# Side-chain swaps in a minibinder against a Eubacteriales family 25 glycosyl hydrolase

The target is a family 25 glycosyl hydrolase from Eubacteriales: MKGIDVSHHNTVDWEAAKQAGLKFAMLRCGYGSDLKEQDDRNFEANVEACDRLGIPWGAYLYSYALNTENAKSELAHLLRLLKGKKPLFPVAIDMEDGDGYKEKHGMPSRQTLTDIIRTVCAGLQEAGYLAAYYVNKDWYNRMIYPEQLSEYVFWYARPGVEKPDEACALWQNEIMSTGGEWPGVETDGKNGSDTDISFQDFPTLVKNKGLNGWKIENPVSIDTTMDVHKARGQWYGVKCSAADPSKIELYAGTPDIVTVIPVRRTQTEQFFLVVPIGQPGQSTGIWTRYGGAEDTAARRFVFWIS

The starting design is a 75-residue minibinder: KKFSREEMEEIMKDYEENMEEVMEQLFEKMKDDEGFKDMESEEEMYKELKEEFKNVEKQLKKKLEEIAEENEEED

Modelled complex:
Amino acid sequence: MKGIDVSHHNTVDWEAAKQAGLKFAMLRCGYGSDLKEQDDRNFEANVEACDRLGIPWGAYLYSYALNTENAKSELAHLLRLLKGKKPLFPVAIDMEDGDGYKEKHGMPSRQTLTDIIRTVCAGLQEAGYLAAYYVNKDWYNRMIYPEQLSEYVFWYARPGVEKPDEACALWQNEIMSTGGEWPGVETDGKNGSDTDISFQDFPTLVKNKGLNGWKIENPVSIDTTMDVHKARGQWYGVKCSAADPSKIELYAGTPDIVTVIPVRRTQTEQFFLVVPIGQPGQSTGIWTRYGGAEDTAARRFVFWIS
Amino acid sequence: KKFSREEMEEIMKDYEENMEEVMEQLFEKMKDDEGFKDMESEEEMYKELKEEFKNVEKQLKKKLEEIAEENEEED
Repeated sequence: MKGIDVSHHNTVDWEAAKQAGLKFAMLRCGYGSDLKEQDDRNFEANVEACDRLGIPWGAYLYSYALNTENAKSELAHLLRLLKGKKPLFPVAIDMEDGDGYKEKHGMPSRQTLTDIIRTVCAGLQEAGYLAAYYVNKDWYNRMIYPEQLSEYVFWYARPGVEKPDEACALWQNEIMSTGGEWPGVETDGKNGSDTDISFQDFPTLVKNKGLNGWKIENPVSIDTTMDVHKARGQWYGVKCSAADPSKIELYAGTPDIVTVIPVRRTQTEQFFLVVPIGQPGQSTGIWTRYGGAEDTAARRFVFWIS
Repeated sequence: KKFSREEMEEIMKDYEENMEEVMEQLFEKMKDDEGFKDMESEEEMYKELKEEFKNVEKQLKKKLEEIAEENEEED
């Protein structure tokens, strides 16, 4: 998926950018501590435009943190600006030192810089967001410990090369100085922009996991909400419902442990038998899927053979 | 190898011994279904379910046979 990242430095004709094939945008929401004057003045308008045009978006904050107390204020800054919004891409902390602020104030240790990222990302996760961090190659190799950040999305700044030299989910592949551009996007009155590539389907991920303010919605309703314990001679009946019950699939994650037989379908419901065929002590997840769509697949309960 | 033809026969015997209990379990879940609104009594609803279970037996045998055949393919 191809996208851009923008801030108040950018003037964006969002309709033209979408017509040119834009699939997502990362929007700067502000910089530094939780002060209203440090909000990005274009953030709210950019969110409105992306939502109106159906352009998936994520947010980022440019960090000025020197310690984890500063990072807590930056977390609060992100959370305030995200309130009432439902991004479909990650929420990121931008870790760099483009204007030399961190260097001027005694560049924090490698561990402290890592802890700043972890403080923001863990707080975002606790609040239900898909958290990410952004660094370039130099920062990845010298200024942070990436092995301590593996649970967060990695947004890698590696412009002007054919492919990223580190595993990342989101890649800033061009900037103005490497020839980055997108139709309808200007930076400080000049043609050019930062461009990005996503290797992940974040909109599907966010919706399926109920992140970023999205509720998990499953087209299949099921009457069984707790794990089931049955002996091999004890079968279990399940009721499912959906708009088109002929499209309901109920299946075992491990088919050699449990088999599933459809019994009766009505206008709104499909009934199944869940038949244990494995051995005592075995278990399997019992899943639903709708119309063969893998993004509707969900584990509904675990079946235990006693 | 977990599932064999011997185990298939055990499962089918378990079905025969427990069919009534399973049908009662499903019947309790089905009683409020709109598909049964045209029937005069719960006895008629249960009779229809019992007829459907003849087809369930066929499906189960077929599915267990397929699993047993896949397991025999290993060597």

All structures and binding effects described here are predicted by computation rather than measured in a laboratory.

(1) Mutant K2H+F53K changes the binder's K2, a loop residue that grazes target Q279, and F53, which rests on target V263 and L273 from helix 2. Predicted affinity is lower than for the starting design, which is retained. The mutant has no reliable bound pose, plausibly because lysine brings a charge to a hydrophobic patch.

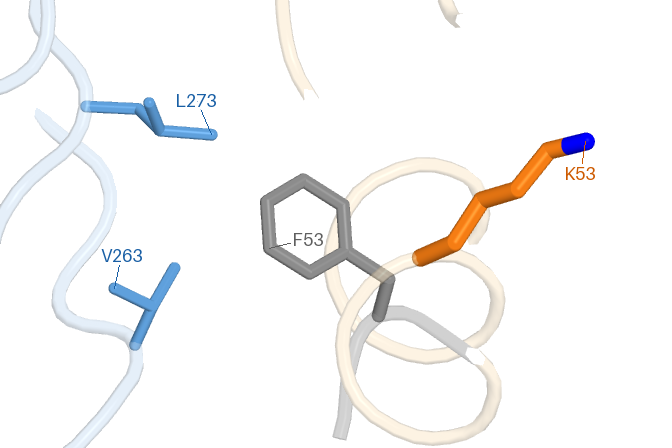
F53K beside target V263 and L273, with the old side chain gray, the new one orange and target residues blue. Each close-up shows one of several predicted models, with close polar atoms joined by dashes; a bond that most other predictions lack is treated as absent in the text.

(2) In Q25L+L64F, the original Q25 of helix 1 touches target Y236 and hydrogen-bonds to the target G237 backbone, while L64 of helix 2 meets target I277. This pair lowers predicted affinity and is dropped. Its placement on the target is uncertain. A leucine side chain cannot form the hydrogen bond, and phenylalanine may fit poorly beside I277.

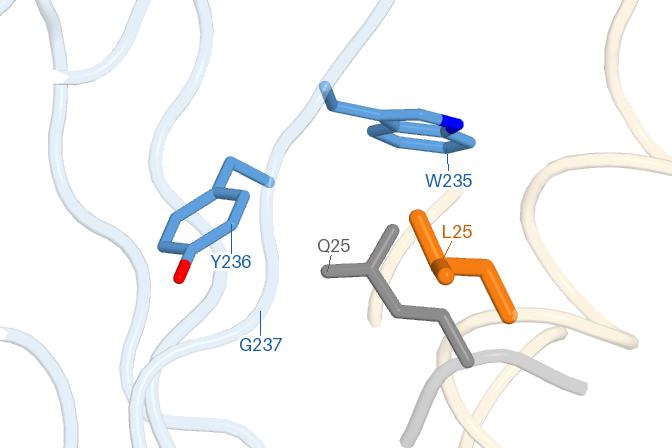
Q25L with target W235, Y236 and G237.

(3) Q25L+K63L repeats the swap next to target Y236 and G237 and replaces K63 of helix 2, which hydrogen-bonds to the target V260 backbone. Predicted affinity is much lower, so the starting design stands. No dependable complex emerges. Removing two polar contacts together may be costly, but neither swap is tested alone.

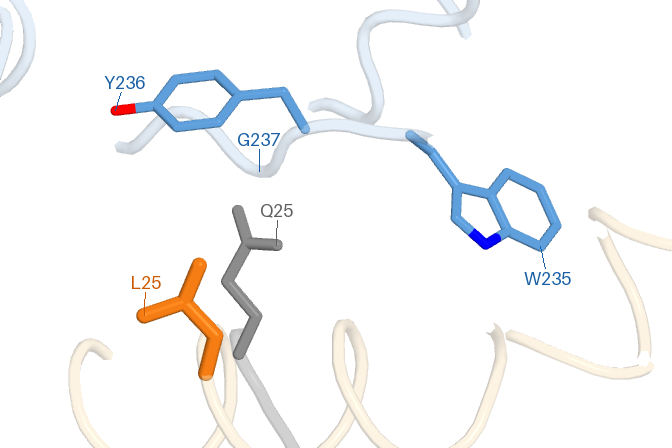
Q25L near target W235, Y236 and G237.

(4) M19L+D33V+G35E alters two residues without steady target contacts, M19 in helix 1 and G35 in the connecting loop. The third, D33 of helix 1, hydrogen-bonds to target T266 but lies near the like-charged target E269. Predicted affinity is higher, and this becomes the best design so far. L19 reaches target W235, V33 lies against target T266 and E269, and E35 touches T266 and bonds to the target Q267 backbone. Added packing and relief of charge repulsion may both contribute.

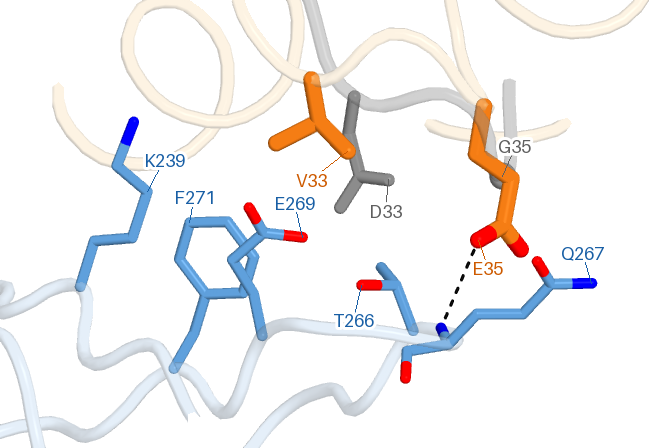
D33V and G35E with target K239, T266, Q267, E269 and F271.

(5) Q25N+F36W+L64A changes Q25, bonded to the target G237 backbone, loop residue F36, against target R264 and T266, and L64, against target I277. The mutant is discarded with much lower predicted affinity. N25 keeps the hydrogen bond, but W36 only skims R264, A64 loses contact, and binder Y15 gives up several interactions. Looser packing at both ends of the interface is a likely cause.

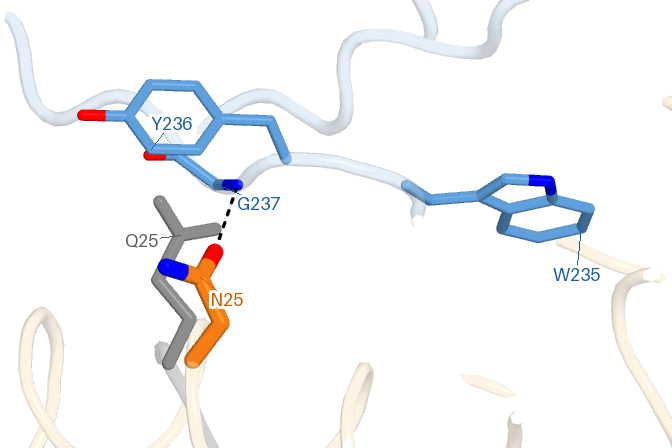
Q25N with target W235, Y236 and G237, the old binder superimposed on the new pose.

(6) D14I+D32L+K63T replaces two helix 1 aspartates, D14 against target G233 and D32 with no steady partner, along with K63, now against target I277. Predicted affinity comes out lower, and the swaps are not kept. I14 still meets G233 and L32 remains free, whereas T63 only brushes target T259 and I261. Binder V22 also loses target Y236 and L273, so reduced packing may be responsible.

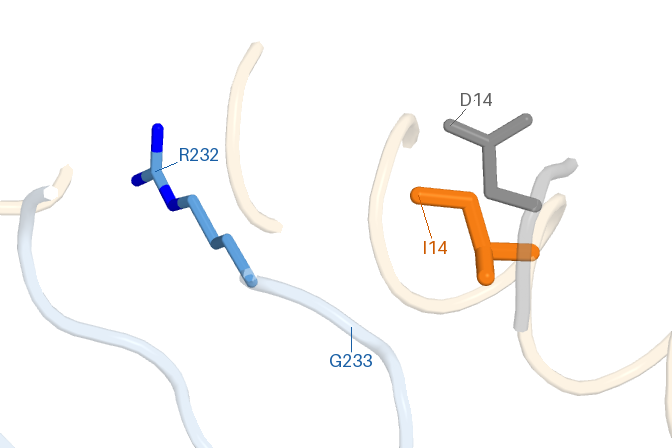
D14I beside target R232 and G233.

(7) F53H+L60N+I67V lies wholly in helix 2, where F53 contacts target L273, L60 covers target W235 and V275, and I67 grazes target I277. Much lower predicted affinity rules it out. The binding geometry is unresolved, but histidine and asparagine probably make poor partners for this nonpolar surface.

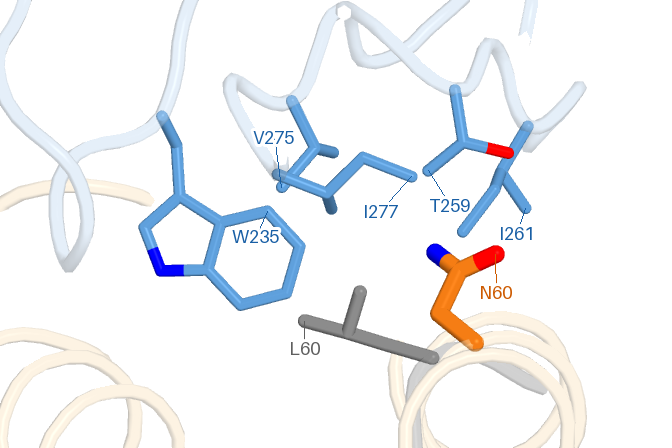
L60N with target W235, I261, V275 and I277, the mutant superimposed on the earlier design's pose.

(8) E35P+E48N+F53R changes E35, which engages target T266 and Q267, E48 of helix 2, which forms a salt bridge with target R264, and F53, on target L273. Predicted affinity is far lower, leaving the best design so far unchanged. The mutant cannot be placed reliably. Proline may distort the loop, asparagine cannot form the salt bridge, and arginine puts a charge at a hydrophobic site.

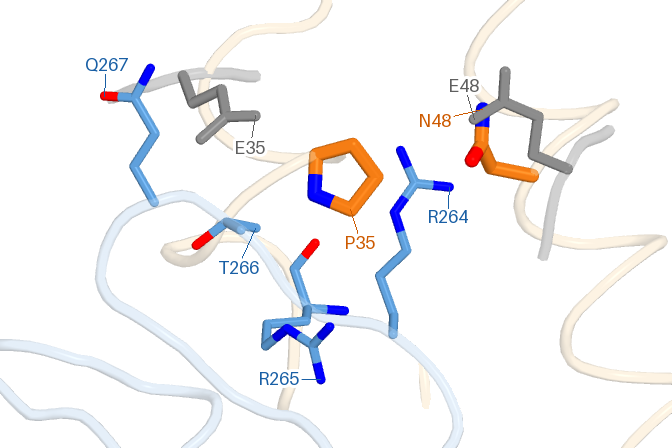
E35P and E48N with target R264 to Q267, the mutant superimposed on the earlier design's pose.

(9) F53M+V56A replaces helix 2 neighbors: F53 touches target L273, and V56 touches target W235, I261, V263 and L273. With higher predicted affinity, the mutant becomes the best design so far. M53 retains L273, while A56 keeps only I261. The contacts do not explain the gain, although a flexible methionine and a small alanine might let the helix settle more comfortably.

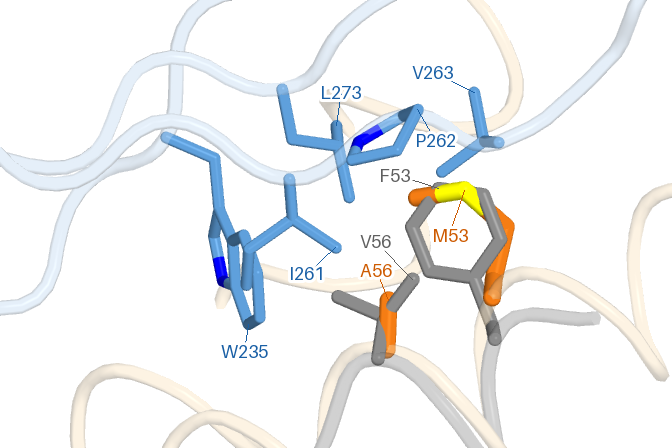
F53M and V56A with target W235, I261, P262, V263 and L273.

(10) I11V+Q25D+V33Q acts on helix 1, where I11 meets target R232, Q25 now lacks a steady contact, and V33 meets target E269. Predicted affinity is lower, and the mutant is set aside. V11 only skims target R232 and G233, D25 grazes target G237, and Q33 stays on E269. Weaker packing at position 11 may outweigh a new salt bridge from binder E7 to R232.

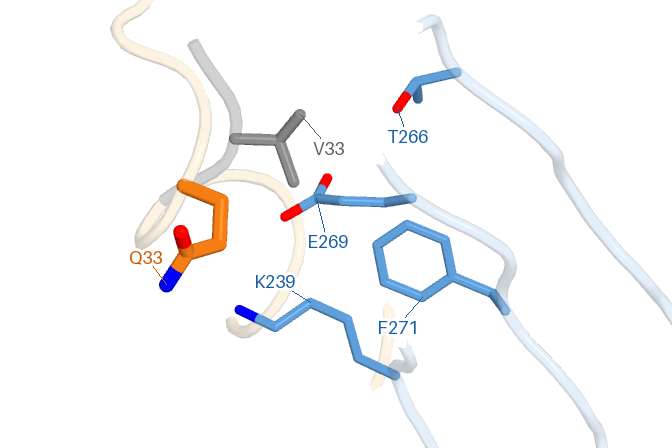
V33Q with target K239, T266, E269 and F271.

(11) K1R+Y15P+E52H changes the terminal K1, whose backbone bonds to target Q279, and E52 of helix 2, against target V263 and R264. It also replaces Y15 of helix 1, which spans target R232 to W235 and V275 and bonds to the target P276 backbone. Predicted affinity is much lower, and none of the swaps is kept. P15 barely reaches W235, R1 approaches the like-charged R232, and H52 preserves its packing. Losing the tyrosine ring to a helix-disrupting proline is the likeliest cause.

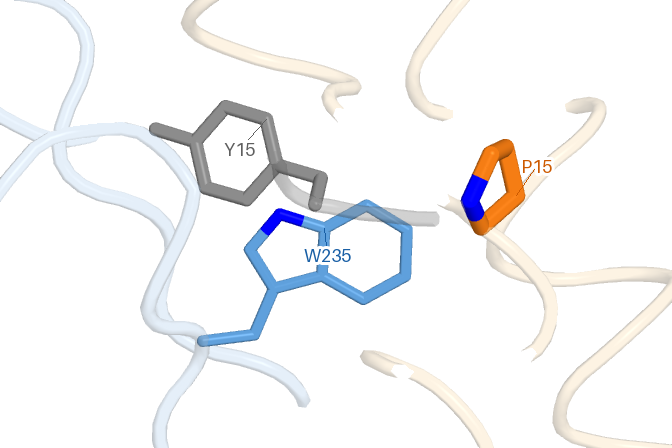
Y15P beside target W235, the old binder superimposed on the new pose.

(12) F3M+Q25E+K63N replaces loop residue F3, on target R232 and I277, the unengaged Q25, and K63, also on I277. Predicted affinity is essentially unchanged, so the best design so far stays. M3 makes only glancing contacts, and neither E25 nor N63 has a steady partner. The packing supplied by F3 and K63 therefore appears dispensable in this setting.

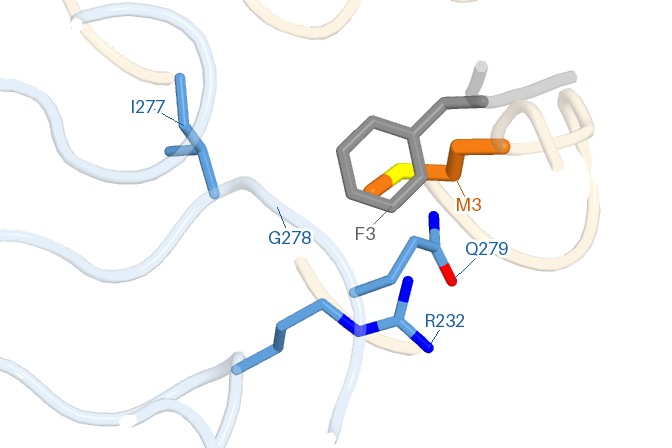
F3M with target R232, I277, G278 and Q279.

(13) N18T+E52M+L64K alters N18 of helix 1, bonded to the target G233 backbone, E52, on target V263 and R264, and L64, on target I277. The combination gives far lower predicted affinity and is dropped. T18 and M52 keep and extend their contacts, but K64 leaves I277, and binder F3 and I11 lose target R232. A charged residue at position 64 may loosen this end of the interface.

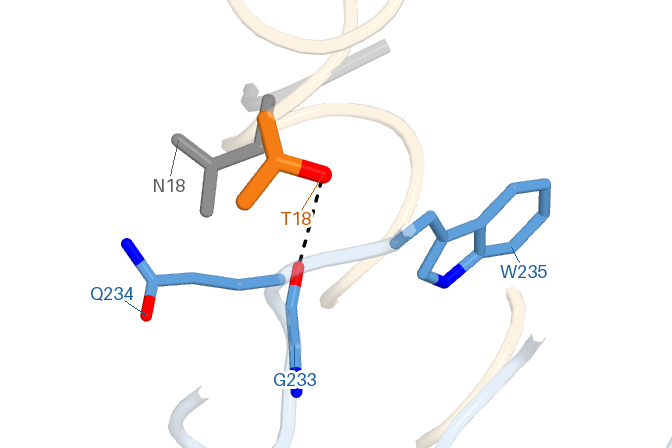
N18T with target G233, Q234 and W235.

(14) Y15Q+Q25T+K29T replaces Y15, with its broad contacts around target W235, the unengaged Q25, and K29 of helix 1, which pairs with target D223 and bonds to the target G237 backbone. Predicted affinity is much lower, and the mutant is discarded. No trustworthy pose is found. Glutamine probably cannot match the ring's packing, and threonine cannot supply the salt bridge.

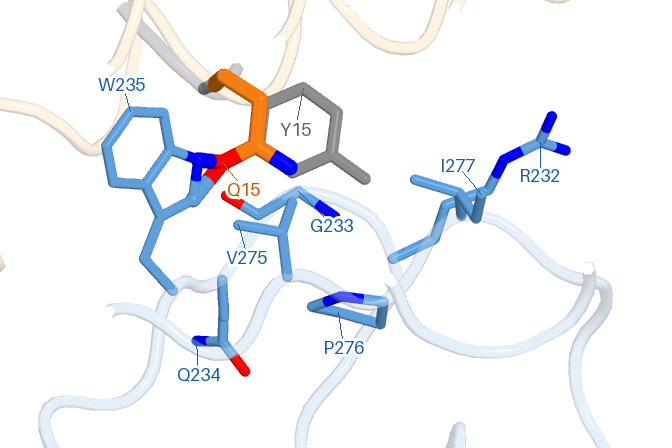
Y15Q with target R232 to W235 and V275 to I277.

(15) Q25E+K63R+E70R changes K63, against target I277, and two residues without steady contacts, Q25 and E70, the latter late in helix 2. Higher predicted affinity makes this the best design so far. E25 remains free, while both arginines form salt bridges with target D256 and R63 also bonds to the target P255 backbone. Long, positive side chains reaching this acidic loop residue probably account for the gain, though neither is isolated.

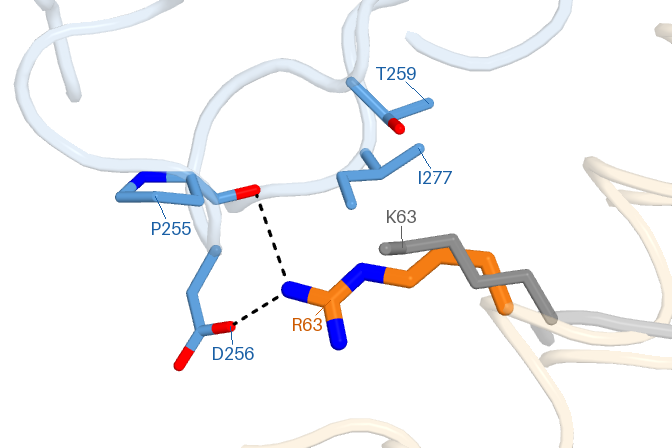
K63R with target P255, D256, T259 and I277.

(16) K1R+D14M swaps K1, whose backbone bonds to target Q279, and D14, which lies on target G233. Predicted affinity stays about level, and the pair is not adopted. Both contacts persist, suggesting that neither depends strongly on the original side chain.

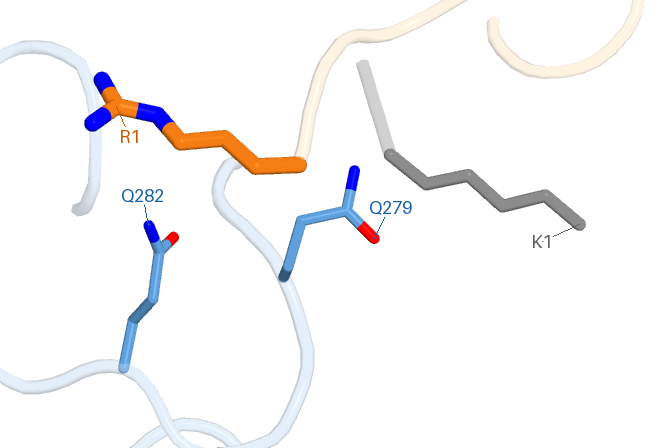
K1R with target Q279 and Q282.

The best design overall is mutant 15, which carries M19L+Q25E+D33V+G35E+F53M+V56A+K63R+E70R. Its interface is modelled with confidence, and its predicted affinity is much higher than that of the starting design.

Final sequence: KKFSREEMEEIMKDYEENLEEVMEELFEKMKDVEEFKDMESEEEMYKELKEEMKNAEKQLKKRLEEIAERNEEED

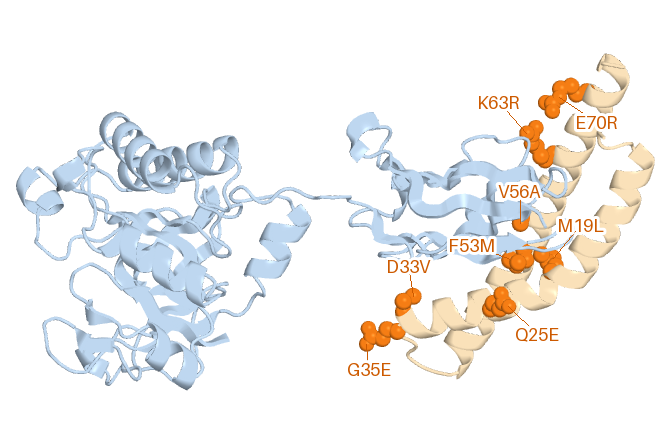
The final complex, with the target pale blue, the binder pale orange and side chains that differ from the start as orange spheres.

Against this target, the predictions favor a nonpolar binder face over target W235, I261, L273, V275 and I277. On the binder, this means tyrosine at 15, leucines at 19, 26, 60 and 64, valine at 22, and methionine at 53 paired with alanine at 56. Around that face they favor complementary charges: binder K29 for target D223, binder E48 and E52 for target R264, and binder R63 and R70 for target D256. A neutral valine at binder position 33 suits the neighborhood of target E269, while binder positions 1, 3 and 14 appear more tolerant.

The predictions disfavor polar or charged residues at binder positions 53 and 60, proline or glutamine at 15, and bulkier, smaller or charged replacements for L64. Because every mutant combines swaps, these preferences for individual positions remain inferences.